The target is a nitroreductase from Spirochaetales, and the binder is a 94-residue minibinder. The site combines two helical stretches of the target with neighboring loop residues.

Target sequence: MMQVDHKAHVILSAMERRYACKRFNPTQKIAAQDLDLILEAGRLAPSSFGLEHWHFFVSREQAMLNCFYEACFSQENIRTCAALITIAVRTAPAYHPESDFVRSRAERFPGGYPVFIEEYRSYWEFLTQSGAVEAWARSQGYIAAANMMTMAASLGIDSCAIEGYKEEAVLAILDLPRRDWRISLLLPLGYRDEPIREKIRMPKESIITGYQ

Starting binder: MSFYEAIGGNSEILKTPEGVVKRIFYNLLKRYAEAEEIDEEIVEFVIDVLDFMIGFKEISEELKEYLKEKKEQVKNGEDSKKIVQDFIDKYINN

Backbone model:
């Protein structure tokens, strides 16, 4: 076992413990304090230009979870979880430099909107030319999800990142207009009701270059 | 008017599979009826959501058949406001 200092051990242990949990115990609820910490980890995640592209929808009612289960191709972790976090982002018009979304966020930074937009407009134009605005926005939700999963693991809470969903159904369940919203991913949270699986990773030397 | 307001604030309905599906449908139809312009993308979205709801195993056969009827009406371009009012008359008002 590699020696690590205490702070690194806490974080590394959470990363080692976390795995894609396929089945939770539906009778074990997450304490409000713990759920607050998990959501805070998502809120504090970094984002491109600090735009905080995400919105977190929390679902805990069983009838709602059963609808999400159907929308997620009958994945058991969806209907057995204690809480389901749906990470949503906006459609491309919301990220236009002159949108209310961008203005309200940009004005918080030093120099305000005029300074922010000097750099951001060129980046927006770059993304627009390649048709990549919505893919870029969806990718920001994954950063928040990674923070949430690490925080959950440090609290002994299991999770699984879900990419297999029918977007139209998820939007309808949450009453989100397709014109304004897209889904990044879903994150069921709970306490596992299955054996822990061993972590499988590529050797360091196969994925790290330039480091000795 | 939200679905919750339309059912007189009865939160117990929202805890049942049938109630959740009715809420989804109510909200879907309101948005459909309120659309300034109804194009192929809107119709396609409405049909996809209807297909999802029809496939939901925990609702009554009566509701499934009703949803199939509404799916055909949407496909045939029937007046969206009449479709919404029919749902309200049948499932919200007695």
């Amino acid at each position: 076992m590699m020696q690590v200092d205490h702070k690194a051990h806490v974080i590394l242990s959470a990363m080692e413990r976390r795995y894609a949990c396929k089945r939770f115990n539906p009778t074990q609820k997450i304490a409000a304090q713990d759920l607050d910490l998990i959501l805070e980890a998502g809120r504090l995640a970094p984002s491109s230009f600090g735009l905080e592209h995400w919105h977190f929808f929390v679902s805990r009612e069983q009838a709602m979870l059963n609808c999400f289960y159907e929308a997620c191709f009958s994945q058991e972790n969806i209907r057995t979880c204690a809480a389901l976090i749906t990470i949503a982002v906006r459609t491309a018009p919301a990220y236009h430099p002159e949108s209310d979304f961008v203005r309200s966020r940009a004005e918080r930074f030093p120099g305000g909107y005029p300074v922010f937009i000097e750099e951001y407009r060129s980046y927006w134009e770059f993304l627009t030319q390649s048709g990549a605005v919505e893919a870029w926005a969806r990718s920001q939700g994954y950063i928040a999800a990674a923070n949430m999963m690490t925080m959950a693991a440090s609290l002994g809470i299991d999770s699984c990142a879900i990419e297999g969903y029918k977007e139209e159904a998820v939007l309808a369940i949450l009453d989100l207009p397709r014109r304004d919203w897209r889904i990044s991913l879903l994150l069921p949270l709970g306490y596992r009701d299955e054996p822990i699986r061993e972590k499988i990773r590529m050797p360091k030397e196969s994925i790290i270059t330039g480091y000795q | 008017m939200s679905f919750y307001e339309a059912i007189g604030g009865n939160s117990e309905i929202l805890k049942t599979p049938e109630g959740v599906v009715k809420r989804i449908f109510y909200n879907l139809l309101k948005r459909y009826a309120e659309a300034e312009e109804i194009d192929e993308e809107i119709v396609e979205f409405v049909i996809d959501v209807l297909d999802f709801m029809i496939g939901f195993k925990e609702i009554s056969e009566e509701l499934k058949e009703y949803l199939k009827e509404k799916k055909e009406q949407v496909k045939n371009g029937e007046d969206s406001k009449k479709i919404v009012q029919d749902f309200i008359d049948k499932y919200i008002n007695n």

One side of the site includes target Ala63, Met64, Asn66, Cys67, Glu70 and Ala71. The other includes Glu168, Ala169, Ala172 and Ile173, followed by a loop carrying Asp175, Pro177 and Arg178. The binder meets this mix of nonpolar and charged groups mainly with helices 3 and 4. All structures and outcomes here are computed predictions, and no binding has been measured.

## Mutant 1

What does F56V do, in the binder loop after helix 4?

Result: The mutant ranks far higher than the start and becomes the best design so far. Phe56 lies against target Asn66, Cys67 and Glu70, whereas the smaller valine touches only Glu70. Binder Phe52 now reaches target Cys67, and binder Lys57 forms a salt bridge with Glu70. Removing the ring may give its neighbors room to settle.

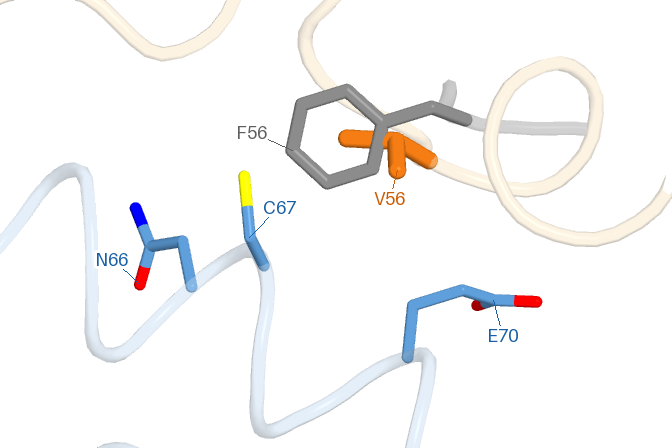
F56V beside target Asn66, Cys67 and Glu70, with the old side chain in gray, the new one in orange and target residues in blue. Each close-up shows one of several predicted models, with close polar atoms joined by dashes; the text follows the consensus of the predictions, so the two can differ.

## Mutant 2

How does V20I+I24Y+V49F fare, enlarging side chains on helices 3 and 4?

Result: It is a far poorer predicted binder than the best design so far. Beforehand, binder Val20 rests on target Ala63, Met64 and Cys67, Ile24 on Ala172 and Ile173, and Val49 on Glu168 and Ala172. The mutant cannot be placed reliably on the target. Overcrowding is plausible, but no single replacement can be blamed.

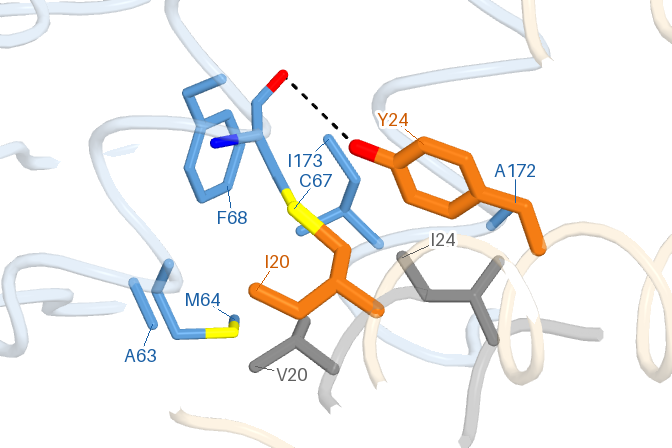
I24Y and V20I with target Ala63, Met64, Cys67, Phe68, Ala172 and Ile173.

## Mutant 3

What follows from E58S, which shortens a loop side chain and removes its charge?

Result: The design ranks lower. Binder Glu58 leans on target Asn66, while serine makes no lasting contact. It is probably too short to reach this polar edge of the site.

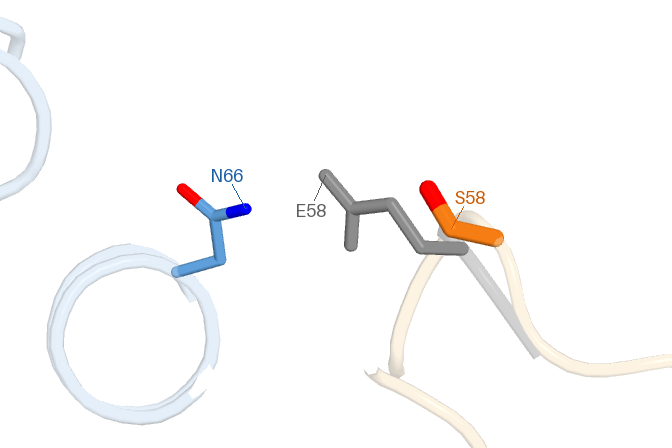
E58S with target Asn66.

## Mutant 4

Where does V21L, a longer nonpolar side chain on helix 3, leave the design?

Result: It ranks lower. Valine and leucine both only graze target Cys67, so the contacts do not explain the drop.

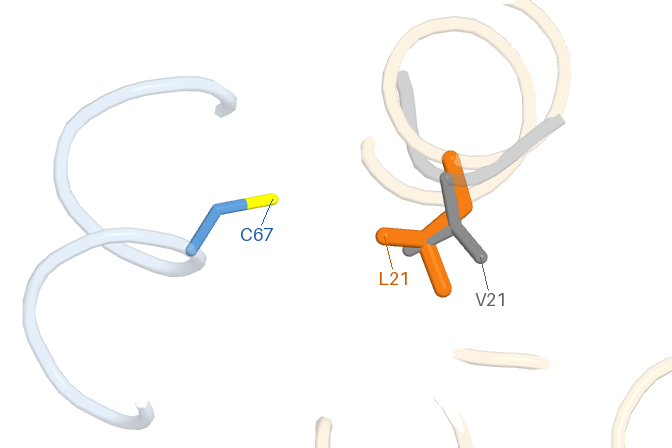
V21L with target Cys67.

## Mutant 5

What happens with I38F+V56F+E58D, all in binder loops?

Result: This mutant ranks far lower. Position 38 has no stable target contact with either side chain. Phe56 again covers target Asn66, Cys67 and Glu70, binder Phe52 loses Cys67, and the shorter Asp58 only brushes Asn66. The returning ring may displace Phe52, although the other replacements could contribute to the loss.

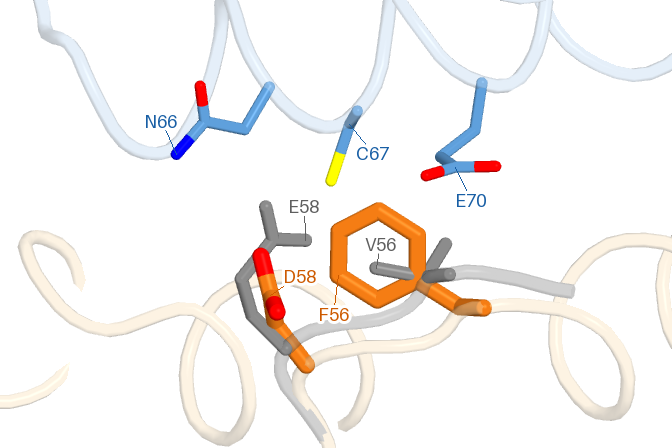
V56F and E58D with target Asn66, Cys67 and Glu70.

## Mutant 6

How does P17V+F45Y+V56F compare, spanning helix 3, helix 4 and the following loop?

Result: It ranks about level with the best design so far and is not kept. Binder position 17 shifts from target Ala63 to Asn66, and Tyr45 lies against Glu168 and Arg178 as Phe45 does. Binder Arg23 and Arg31 lose hydrogen bonds to the target backbone, while the charge of binder Asp48 no longer sits close to Glu168.

Here Phe56 touches Cys67 and Glu70 without costing Phe52 its Cys67 contact. That may be why the ring is tolerated, or the other replacements may offset its cost.

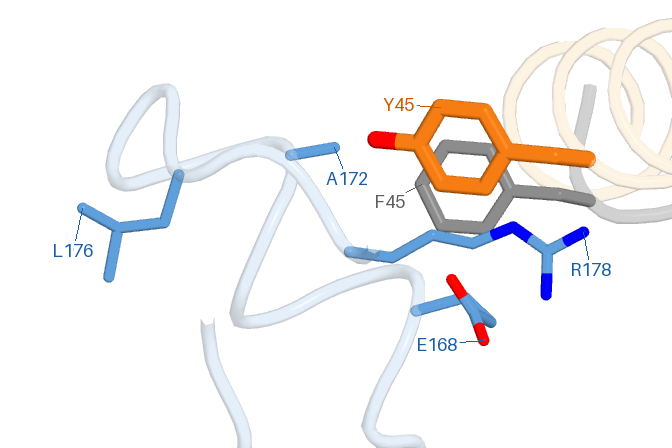
F45Y with target Glu168, Ala172, Leu176 and Arg178.

## Mutant 7

What is the effect of V21S+R31M+F45I, on helices 3 and 4?

Result: The mutant is a far poorer predicted binder, and its position on the target is uncertain. Methionine cannot reproduce the salt bridge from binder Arg31 to target Asp175. Isoleucine lacks the broad ring that Phe45 lays against target Glu168 and Arg178, and serine makes position 21, near target Cys67, polar. Any of these could matter.

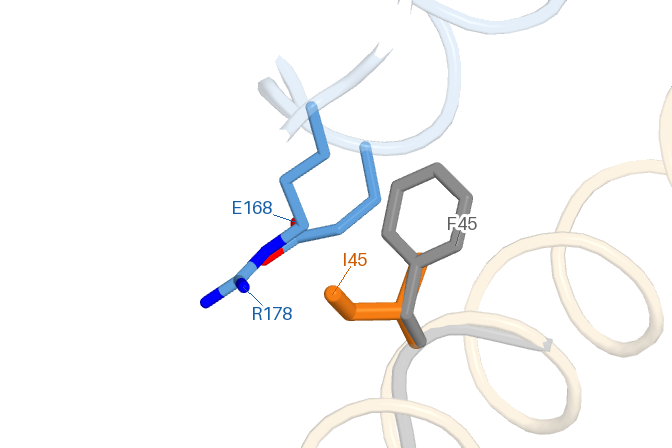
F45I, laid onto the earlier design's pose, with target Glu168 and Arg178.

## Mutant 8

What does N27L do, exchanging an amide on helix 3 for a similarly sized hydrocarbon?

Result: It ranks far lower. Both side chains lie against target Asp175, so contact alone does not explain the loss. A likely reason is that leucine shields the carboxylate from water while offering no hydrogen bond in return.

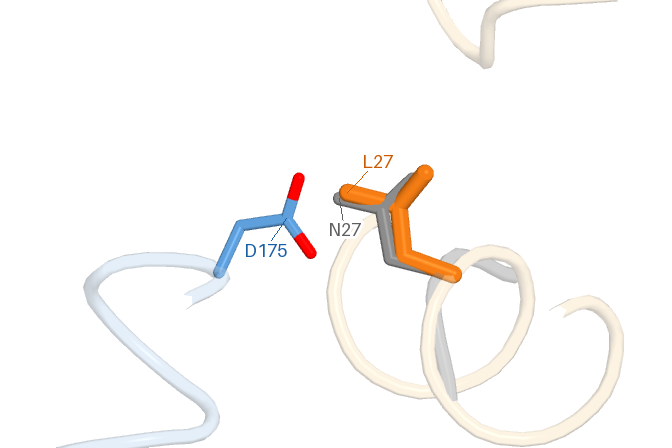
N27L with target Asp175.

## Mutant 9

How does D48Y fare, replacing an acid on helix 4 with an aromatic ring?

Result: It gives a far poorer predicted binder. Binder Asp48 sits close to the like charge of target Glu168, and tyrosine removes that pairing while touching Glu168 and Ala169. Elsewhere, however, binder Arg31 loses its hydrogen bond to the Asp175 backbone, Val49 leaves Glu168, and Phe52 leaves Cys67. The added bulk seems to disturb more than the charge relief repays.

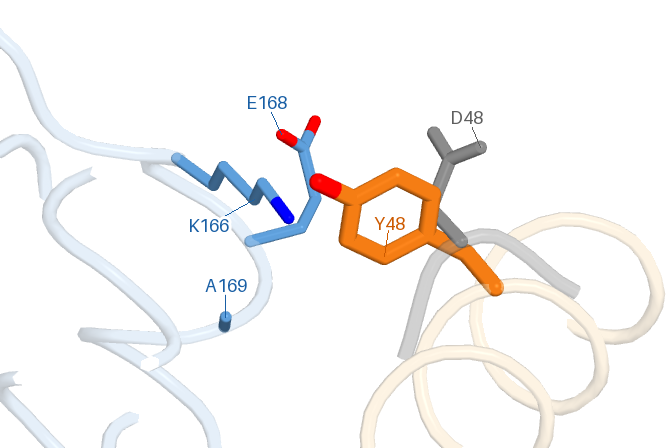
D48Y with target Lys166, Glu168 and Ala169.

## Mutant 10

What comes of R31K, a swap between positive side chains on helix 3?

Result: The ranking is essentially unchanged, and Arg31 stays. Lysine keeps the salt bridge to target Asp175 but gives up the hydrogen bond to its backbone and the contact with Pro177. This suggests that charge pairing is the position's main contribution.

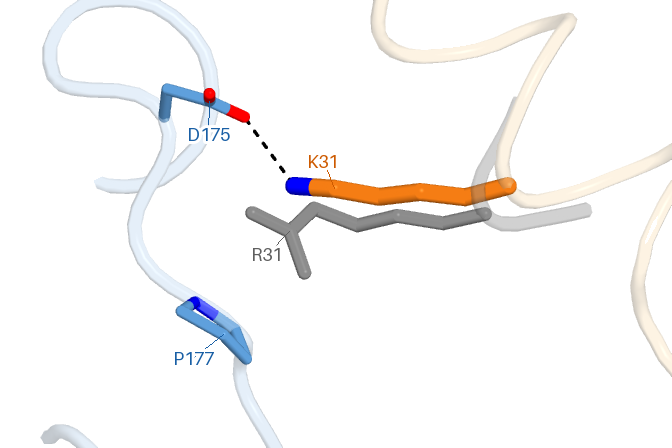
R31K with target Asp175 and Pro177.

## Mutant 11

Where does L28V+L29A+K64R rank, with two side chains trimmed on helix 3 and one exchanged on helix 5?

Result: It ranks higher, and all three replacements join Val56 in the best design so far. None of the old residues touches the target consistently, and of the new ones only Val28 even grazes it, at Ala172. The contacts explain little. The binder's own packing may change, but no replacement can be credited alone.

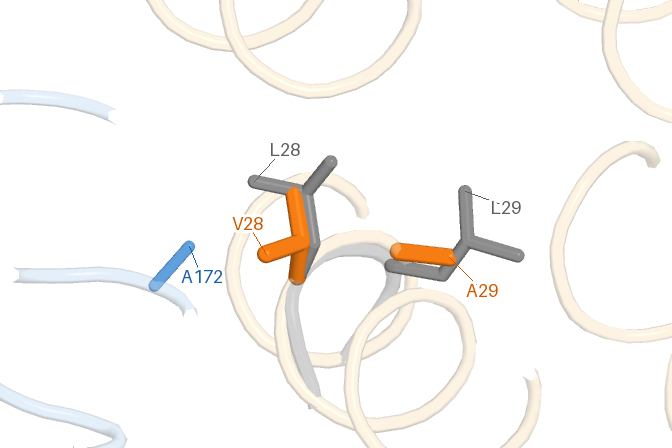
L28V and L29A with target Ala172.

## Mutant 12

What does F52Y do, adding a hydroxyl to a ring on helix 4?

Result: The mutant ranks lower than the new best design so far. Both rings contact target Glu70, Ala71, Ala169 and Ile173, but tyrosine trades packing against Cys67 for a hydrogen bond to its backbone. That bond may not repay the cost of taking a hydroxyl out of water into a largely nonpolar patch.

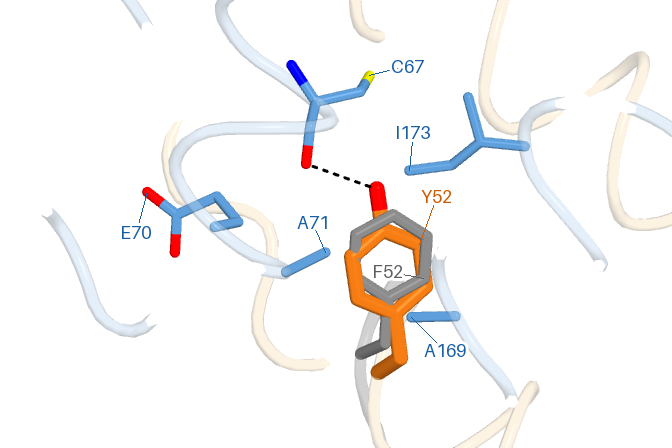
F52Y with target Cys67, Glu70, Ala71, Ala169 and Ile173.

## Mutant 13

How does the design respond to V49L, one extra carbon on helix 4?

Result: It becomes a poorer predicted binder. Valine touches target Glu168 and Ala172, and leucine only Glu168. Binder Val20 also loses target Ala63, Arg31 loses its salt bridge to Asp175, and Asn27 switches from packing against Asp175 to hydrogen bonding with it. Such scattered changes suggest that leucine shifts how the whole binder sits.

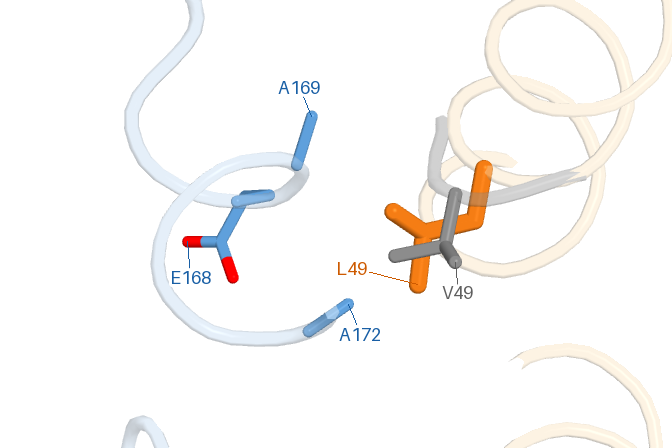
V49L with target Glu168, Ala169 and Ala172.

## Mutant 14

What happens with R23K+Y32A+V56F, in helix 3 and the loop after helix 4?

Result: The combination ranks far lower. Binder Arg23 hydrogen bonds to the backbone of target Ile173, whereas lysine merely skims Met64. Position 32 has no persistent target contact either way. Phe56 spreads over Asn66, Cys67 and Glu70, while binder Pro17, Phe52 and Glu58 lose Ala63, Cys67 and Asn66, respectively. This resembles mutant 5, though the causes cannot be separated.

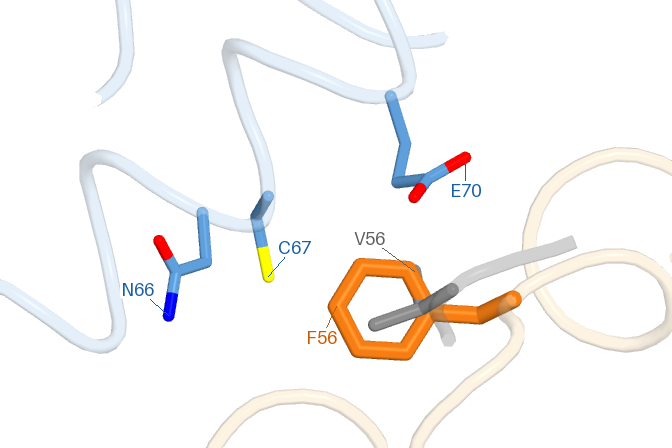
V56F with target Asn66, Cys67 and Glu70.

## Mutant 15

How does V20M+E41W+F52M compare, on helices 3 and 4?

Result: It ranks lower. Binder Met20 keeps target Ala63 and Met64 but loses Cys67, Trp41 rests on Arg178 where Glu41 makes a salt bridge, and Met52 retains the partners of Phe52. Binder Ile24 and Val56 gain Cys67, while Pro17 loses Ala63 and Val49 loses Glu168. The like-charge pairing at binder Asp48 disappears, but another arises between binder Lys57 and target Arg79. The lost salt bridge is only one possible cause.

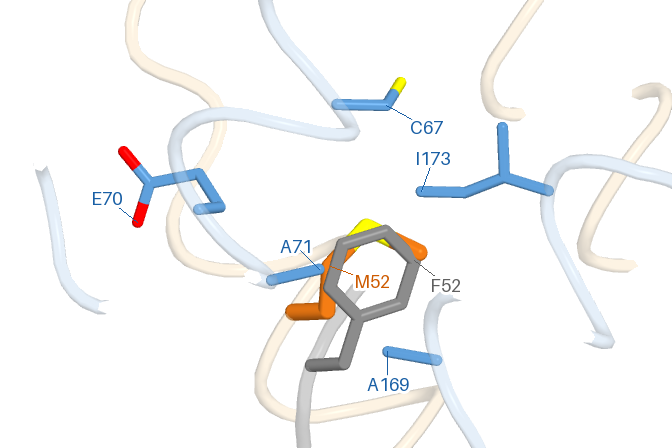
F52M with target Cys67, Glu70, Ala71, Ala169 and Ile173.

## What the target wants

The best design overall is mutant 11. It carries L28V+L29A+F56V+K64R relative to the start and is a far better predicted binder, with a confidently modelled interface.

Final binder: MSFYEAIGGNSEILKTPEGVVKRIFYNVAKRYAEAEEIDEEIVEFVIDVLDFMIGVKEISEELREYLKEKKEQVKNGEDSKKIVQDFIDKYINN

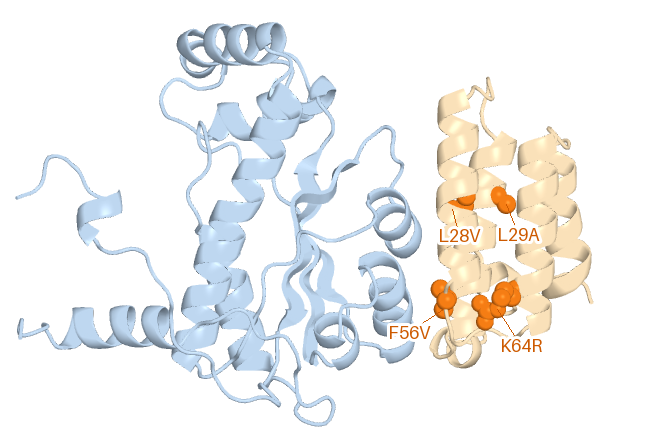
The final complex, with the target in pale blue, the binder in pale orange and side chains that differ from the start as orange spheres.

The predictions favor a closely fitted nonpolar center. Binder Val20, Ile24 and Val49 cover the target surface around Met64, Ala172 and Ile173, and Phe52 bridges both sides of the site, doing better without a hydroxyl. Phe45 lies against target Glu168 and Arg178. A compact valine at binder position 56 is favored, apparently because it leaves room for Phe52 and Lys57.

Around this center, the predictions favor polar partners: Asn27 and a positive residue at binder position 31 for target Asp175, and Glu58 for target Asn66. The best design also pairs binder Arg23 with the Ile173 backbone, Glu41 with Arg178 and Lys57 with Glu70, though none is tested alone.

The predictions argue against leucine at binder positions 21, 27 and 49, tyrosine at 48 and 52, serine at 58 and, in most settings tried, phenylalanine at 56. On this surface, a larger side chain that gains a local contact often costs others elsewhere.